Mutations at a nanobody interface with the nickel metallochaperone HypA

The nanobody covers a surface of the hydrogenase maturation protein HypA made up of an exposed β-strand, the end of a neighbouring helix and the charged C-terminal tail. Structures and outcomes here are computed rather than measured, and each change in binding reflects how a structure prediction model rates that variant's interface.

HypA sequence: MHELTVVNNLLKFLQNFLKDKNIEKVIKINLRINPLSCLDEENLNFVFRSLAKENNLLKDAKISVKRGEDPLSREVIIENIEVEVRDGDQKD

Starting nanobody sequence: QVKLQESGGGLVQPGGSLRLSCASSVPIFSLKSIGWYRQAPGKQRELVAGIEDVNILRYADSVKGRFTISRDDAKNTVFLQMNSLTTEDTAVYYCNAELLRGGDIDDYWGQGTQVTVSS

A model of the two together, with the target as the first chain:
């Protein structure tokens, strides 16, 4: 259930953050978690897959989790987001 | 002015690996984007991989899973790790950076480094 709350918040953030960025799909979401957090990578992915299955941008994305060292940090920090760009993203 | 210097290109066999480096004269976090484009003979220059808005890592479909972009902020350097290379990856690879100034985006390009994948 804590994973459900985290994934819901993550989905809201991603939908807004990525909507204007010429992205075909999200490949991987790399999270850093507080060393005291009980969040589990397998459970996060299970919930994410269930909630994102109808979202063509997000449905194939995987969550990767690393434990940080700062016990005073936010519980979840998005370290980076790996995305596939659309065809034709060219420059002169 | 942003100056970009590529290194690490060369000749490699199919299935091999190379790592490209792009040294920037300014900190990576000060750039709107920085990354790699490539141009094969007779083709348009295309995005390979880039870092946008600090932490969005962008990949072309043709290289996802094989290429990894990364950075070393202390050295103002961006890297492209290229694994499982094929002859289709043969091209000149250019470092490109975008700097947002006022309402304008300025582009800066390195001179390019040749990557040749051949038996």

Numbering runs sequentially along each chain and follows no antibody scheme. Initially, the nanobody's CDR2 pairs backbone to backbone with HypA Ile81, Val83 and Val85 and reaches the helix-end residues Phe17, Leu18 and Lys21. Framework and CDR3 side chains surround HypA Lys91 in the tail. All mutations are in the nanobody, and each candidate is compared with the template, the best design so far.

The first candidate carries Tyr59→Lys in CDR2, and the predicted effect is strongly negative. Tyr59 lies against HypA Glu82 while its backbone hydrogen-bonds to Val83 and Val85. With lysine, the complex cannot be modelled with confidence. An opposite charge beside Glu82 appears to be no substitute for the flat ring.

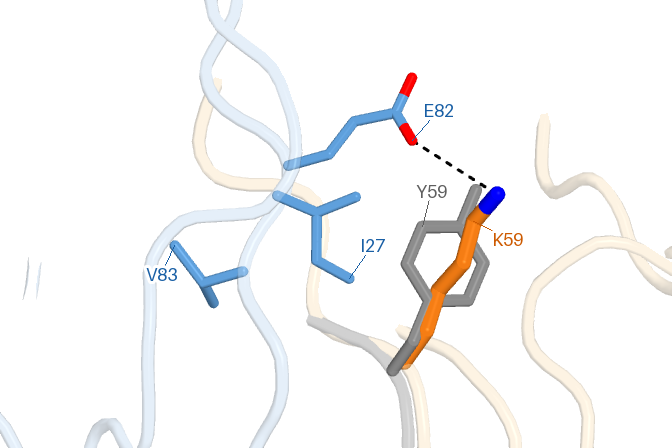
Tyr59→Lys beside HypA Ile27, Glu82 and Val83, with the old side chain gray, the new one orange and target residues blue. Throughout, dashed lines are the polar contacts of just the one model drawn; only those that persist from model to model count as bonds in the text.

Asn55→Tyr, also in CDR2, has a large negative predicted effect. Asparagine rests on HypA Asn80, whereas tyrosine meets Phe17, and both make the backbone bond to Ile81. Further along, nanobody Tyr59 loses its backbone bonds to Val83 and Val85, suggesting that accommodating the bulky ring pries the paired strands apart.

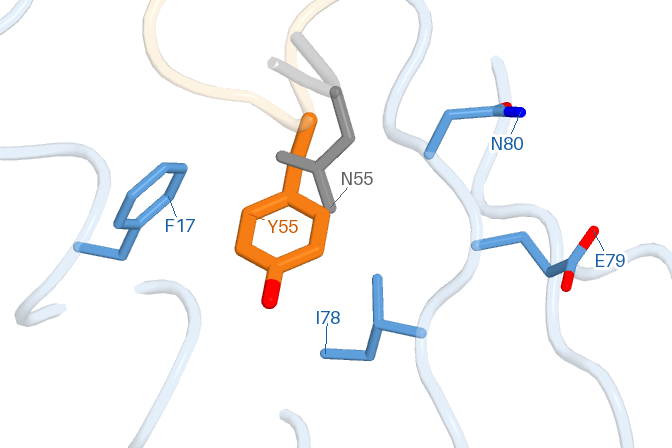
Asn55→Tyr with HypA Phe17, Ile78, Glu79 and Asn80.

Phe29→Ser in CDR1 and Asp106→Tyr in CDR3 are introduced together, with a positive predicted effect. Neither position touches HypA consistently before or after, so the contacts do not explain the gain, and neither mutation can be credited alone. Both enter the template.

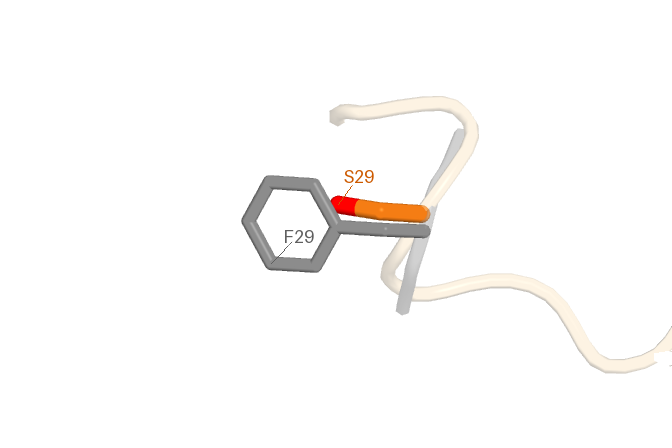
Phe29→Ser, with no HypA residue near enough to be drawn.

For Leu57→Thr in CDR2, the predicted effect is strongly negative. Leucine lies across HypA Asn80 and Glu82. Threonine still touches Glu82, keeps the backbone bonds to Ile81 and Val83 and adds a hydrogen bond to Asn80, but nanobody Leu47 and Asn55 lose contact with Val85 and Asn80, respectively. Leucine's larger nonpolar surface probably matters more than the added bond.

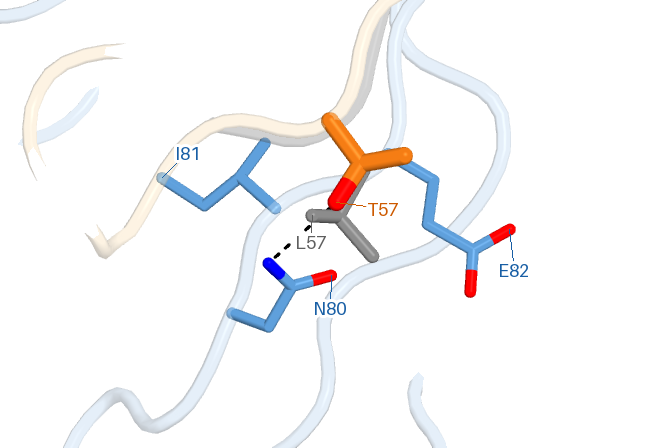
Leu57→Thr with HypA Asn80, Ile81 and Glu82.

The next candidate, Asn55→Ile, gives a positive predicted effect. Isoleucine reaches HypA Phe17 and retains the backbone bond to Ile81. Unlike tyrosine, it does so without breaking the strand pairing, plausibly because it is compact and β-branched, a shape that suits strands. Ile55 is carried forward.

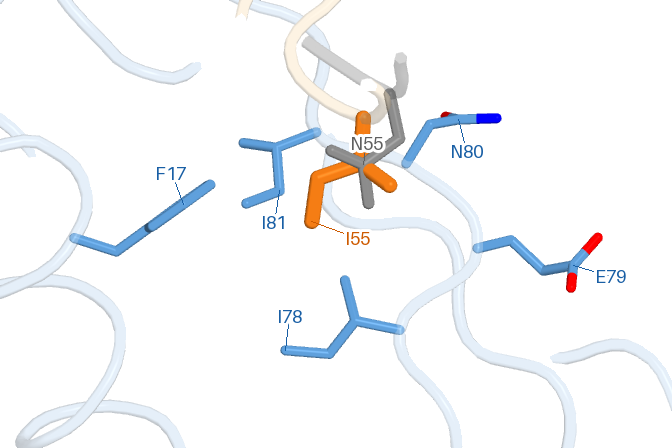
Asn55→Ile with HypA Phe17, Ile78, Glu79, Asn80 and Ile81.

With Glu52→Leu in CDR2, the predicted effect is positive. Glutamate only grazes HypA Lys21, while leucine settles against it, probably exploiting the hydrocarbon stem of the lysine. In the framework, nanobody Glu46 gains a hydrogen bond to the Gly88 backbone and Asp61 a backbone bond to Val85, although the salt bridge from nanobody Arg58 to Asp89 is lost. Leu52 joins the template.

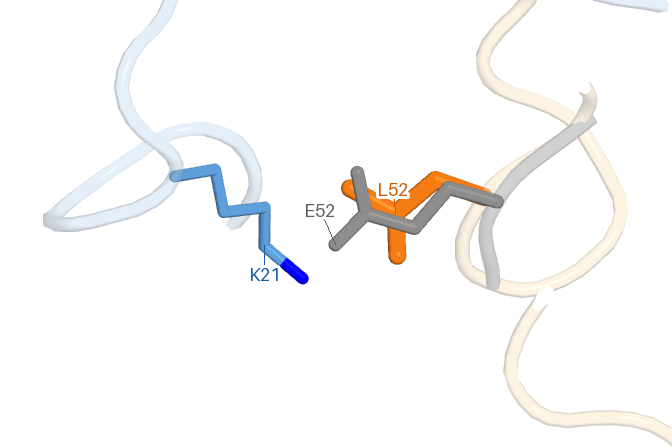
Glu52→Leu beside HypA Lys21.

Leu52→Pro has a strongly negative predicted effect. The contact with HypA Lys21 disappears, as does that between nanobody Glu46 and Gly88. Proline has little reach and restricts the backbone, so it may also distort CDR2.

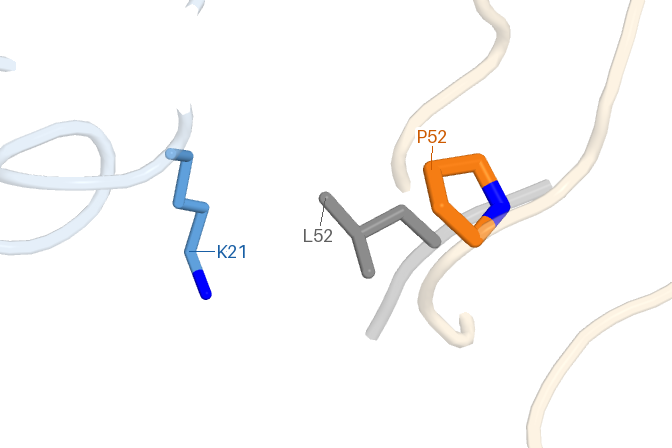
Leu52→Pro beside HypA Lys21.

When Asp53→Leu in CDR2 is combined with Asp107→Leu in CDR3, the predicted effect is large and negative. Asp53 touches HypA Phe17 and forms a salt bridge with Lys21, and Asp107 forms one with Lys91. Leu53 merely rests on Lys21, and Leu107 has no lasting contact. Losing the charge pairs is a likely cause, though the cost cannot be divided between them.

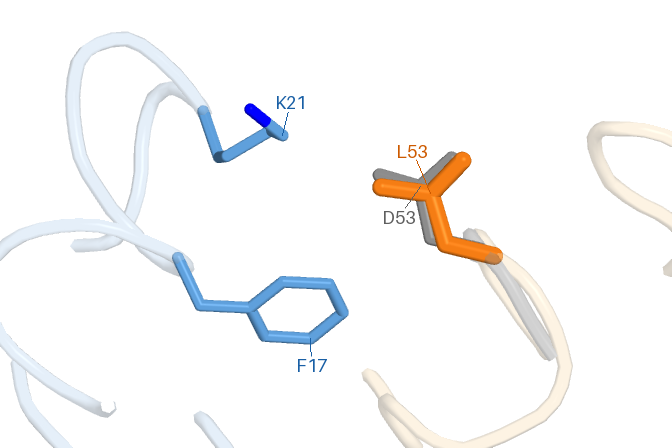
Asp53→Leu with HypA Phe17 and Lys21.

Val54→Asn and Ile56→Leu, both in CDR2, together have an essentially neutral predicted effect. Position 54 makes no regular contact in either form. Leu56, like isoleucine, sits among HypA Phe17, Leu18 and Val83, and it exchanges Lys21 for Ile81. This hydrophobic patch seems to accept either isomer, at least alongside Asn54. The template is unchanged.

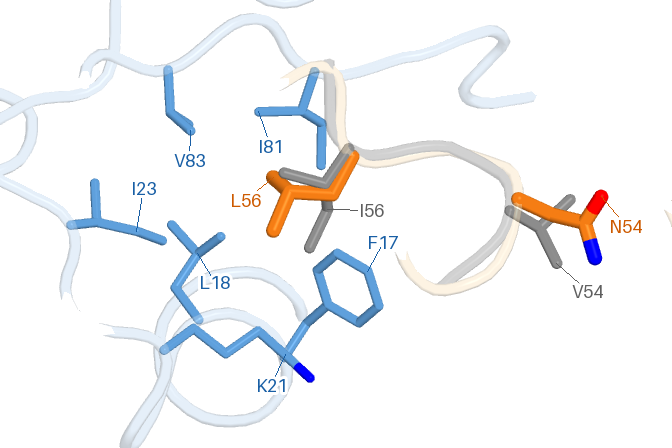
Ile56→Leu and Val54→Asn with HypA Phe17, Leu18, Lys21, Ile23, Ile81 and Val83.

Another CDR2 candidate pairs Arg58→Leu with Tyr59→Trp, and its predicted effect is strongly negative. Arginine spans HypA Val83 and Val85, but leucine touches only Val85. Tryptophan stays against Glu82 yet lacks tyrosine's backbone bonds to both valines. Weaker strand pairing may account for the loss, but this candidate cannot separate the two mutations.

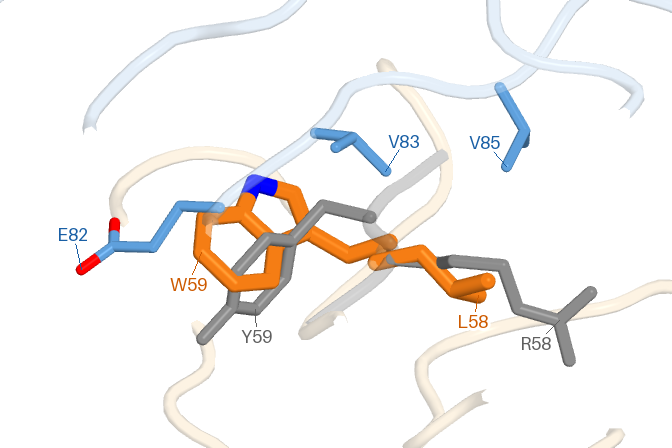
Arg58→Leu and Tyr59→Trp with HypA Glu82, Val83 and Val85.

A large negative predicted effect follows Glu98→Thr in CDR3. Glutamate lies along HypA Lys91 and forms a salt bridge with it, whereas the shorter, uncharged threonine has no stable contact. Nanobody Glu46 also lets go of Gly88, consistent with Glu98 helping to hold the tail in place.

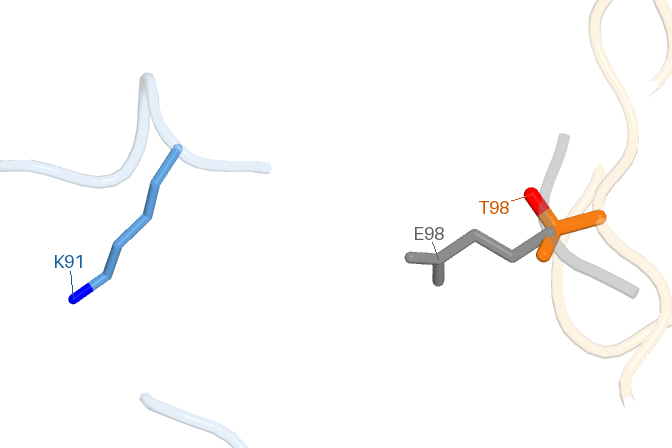
Glu98→Thr beside HypA Lys91.

The reversion Ile55→Asn has a negative predicted effect. Asparagine keeps the contacts with HypA Asn80 and Ile81 and adds a hydrogen bond to the Ile78 backbone, but both it and nanobody Asp53 are now out of touch with Phe17. As at position 57, a new polar bond does not seem to repay lost hydrophobic contact.

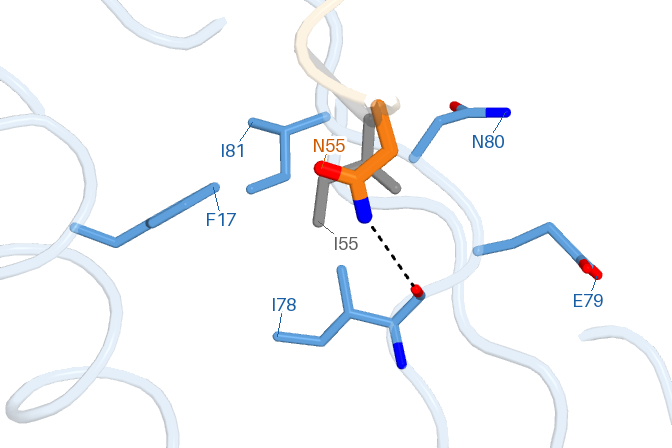
Ile55→Asn with HypA Phe17, Ile78, Glu79, Asn80 and Ile81.

For Tyr59→Trp alone, the predicted effect is strongly negative. In place of tyrosine's contact with HypA Glu82 and its backbone bonds along the strand, no reliable binding arrangement emerges. Aromatic character is apparently insufficient here, and the larger indole may not fit.

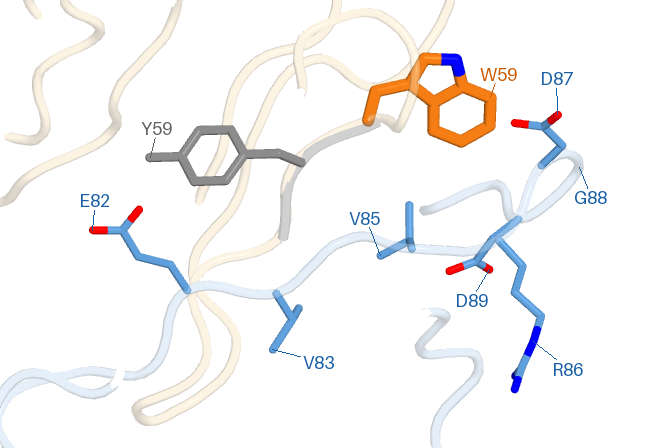
Tyr59→Trp with HypA Glu82, Val83, Val85 and Arg86 to Asp89.

Arg58→Ala produces a negative predicted effect. Arginine's long side chain covers HypA Val83 and Val85, which alanine only brushes, and nanobody Leu52 loses its contact with Lys21. Since Arg58 has no salt bridge in this template, the cost plausibly comes from reduced packing.

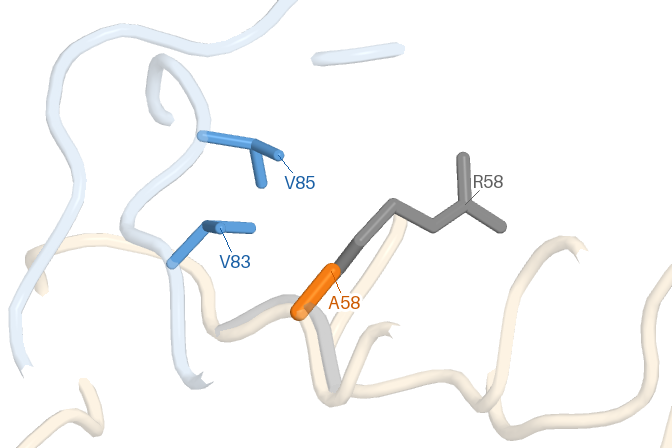
Arg58→Ala with HypA Val83 and Val85.

With Arg58→Leu alone, the predicted effect is strongly negative. Leucine touches both HypA valines just as arginine does, so local contacts do not explain why it fares worse than alanine. Nanobody Glu46 loses Gly88 and Leu47 loses its backbone bond to Asp89, hinting that the branched side chain unsettles the tail.

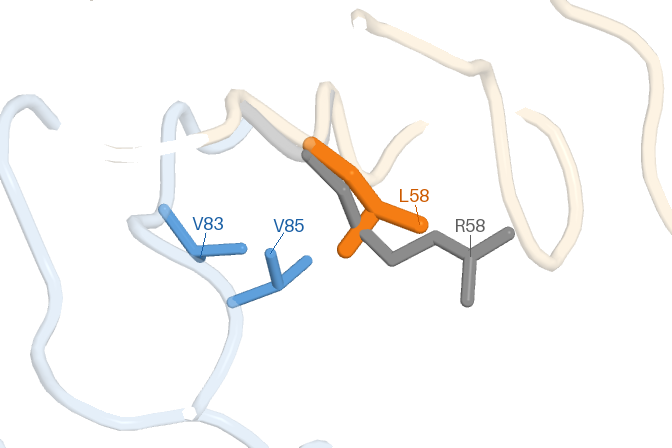
Arg58→Leu with HypA Val83 and Val85.

Ile56→Trp together with Tyr59→Val has a large negative predicted effect. The template's Ile56 nestles among HypA Phe17, Leu18, Lys21 and Val83, and its Tyr59 lines the strand, but this candidate yields no dependable model of the complex. Crowding at 56, loss of the ring at 59, or both could be responsible.

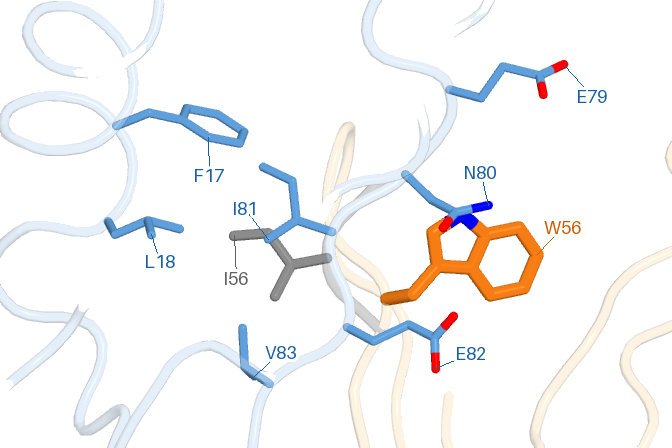
Ile56→Trp, laid onto the template's pose, with HypA Phe17, Leu18 and Glu79 to Val83.

The best design overall carries Phe29→Ser, Glu52→Leu, Asn55→Ile and Asp106→Tyr. Its interface is modelled with confidence, and the predicted effect relative to the starting nanobody is strongly positive.

Final nanobody sequence: QVKLQESGGGLVQPGGSLRLSCASSVPISSLKSIGWYRQAPGKQRELVAGILDVIILRYADSVKGRFTISRDDAKNTVFLQMNSLTTEDTAVYYCNAELLRGGDIYDYWGQGTQVTVSS

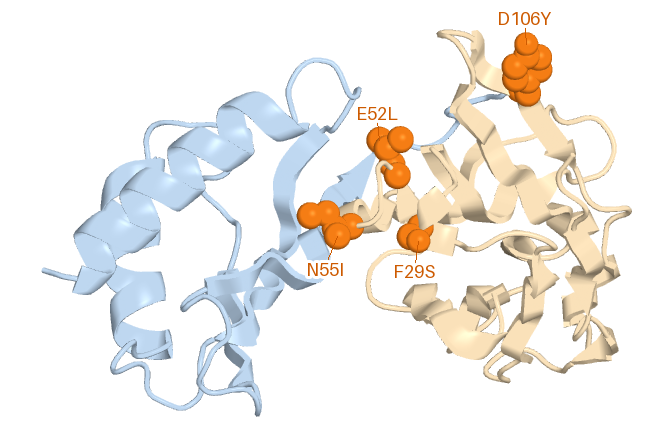
The final complex, with HypA pale blue, the nanobody pale orange and side chains that differ from the start as orange spheres.

Against HypA, the predictions favor a binder that pairs its backbone with the target's Ile81, Val83 and Val85 and adds closely fitting side chains. On the nanobody, that means isoleucine at 55 against Phe17, isoleucine or leucine at 56 in the hydrophobic patch, and leucine at 52 and 57 over Lys21 and Asn80/Glu82, respectively. Arginine is preferred at 58, across the two valines, and tyrosine at 59, where every replacement tried fares poorly.

The predictions also favor acidic partners for the target's lysines: Glu98 for Lys91 and, on evidence from a paired mutation only, Asp53 for Lys21 and Asp107 for Lys91. They disfavor a bulky ring at 55, tryptophan or lysine at 59, proline at 52, alanine or leucine at 58, and trading hydrophobic contact at 55 or 57 for an extra hydrogen bond.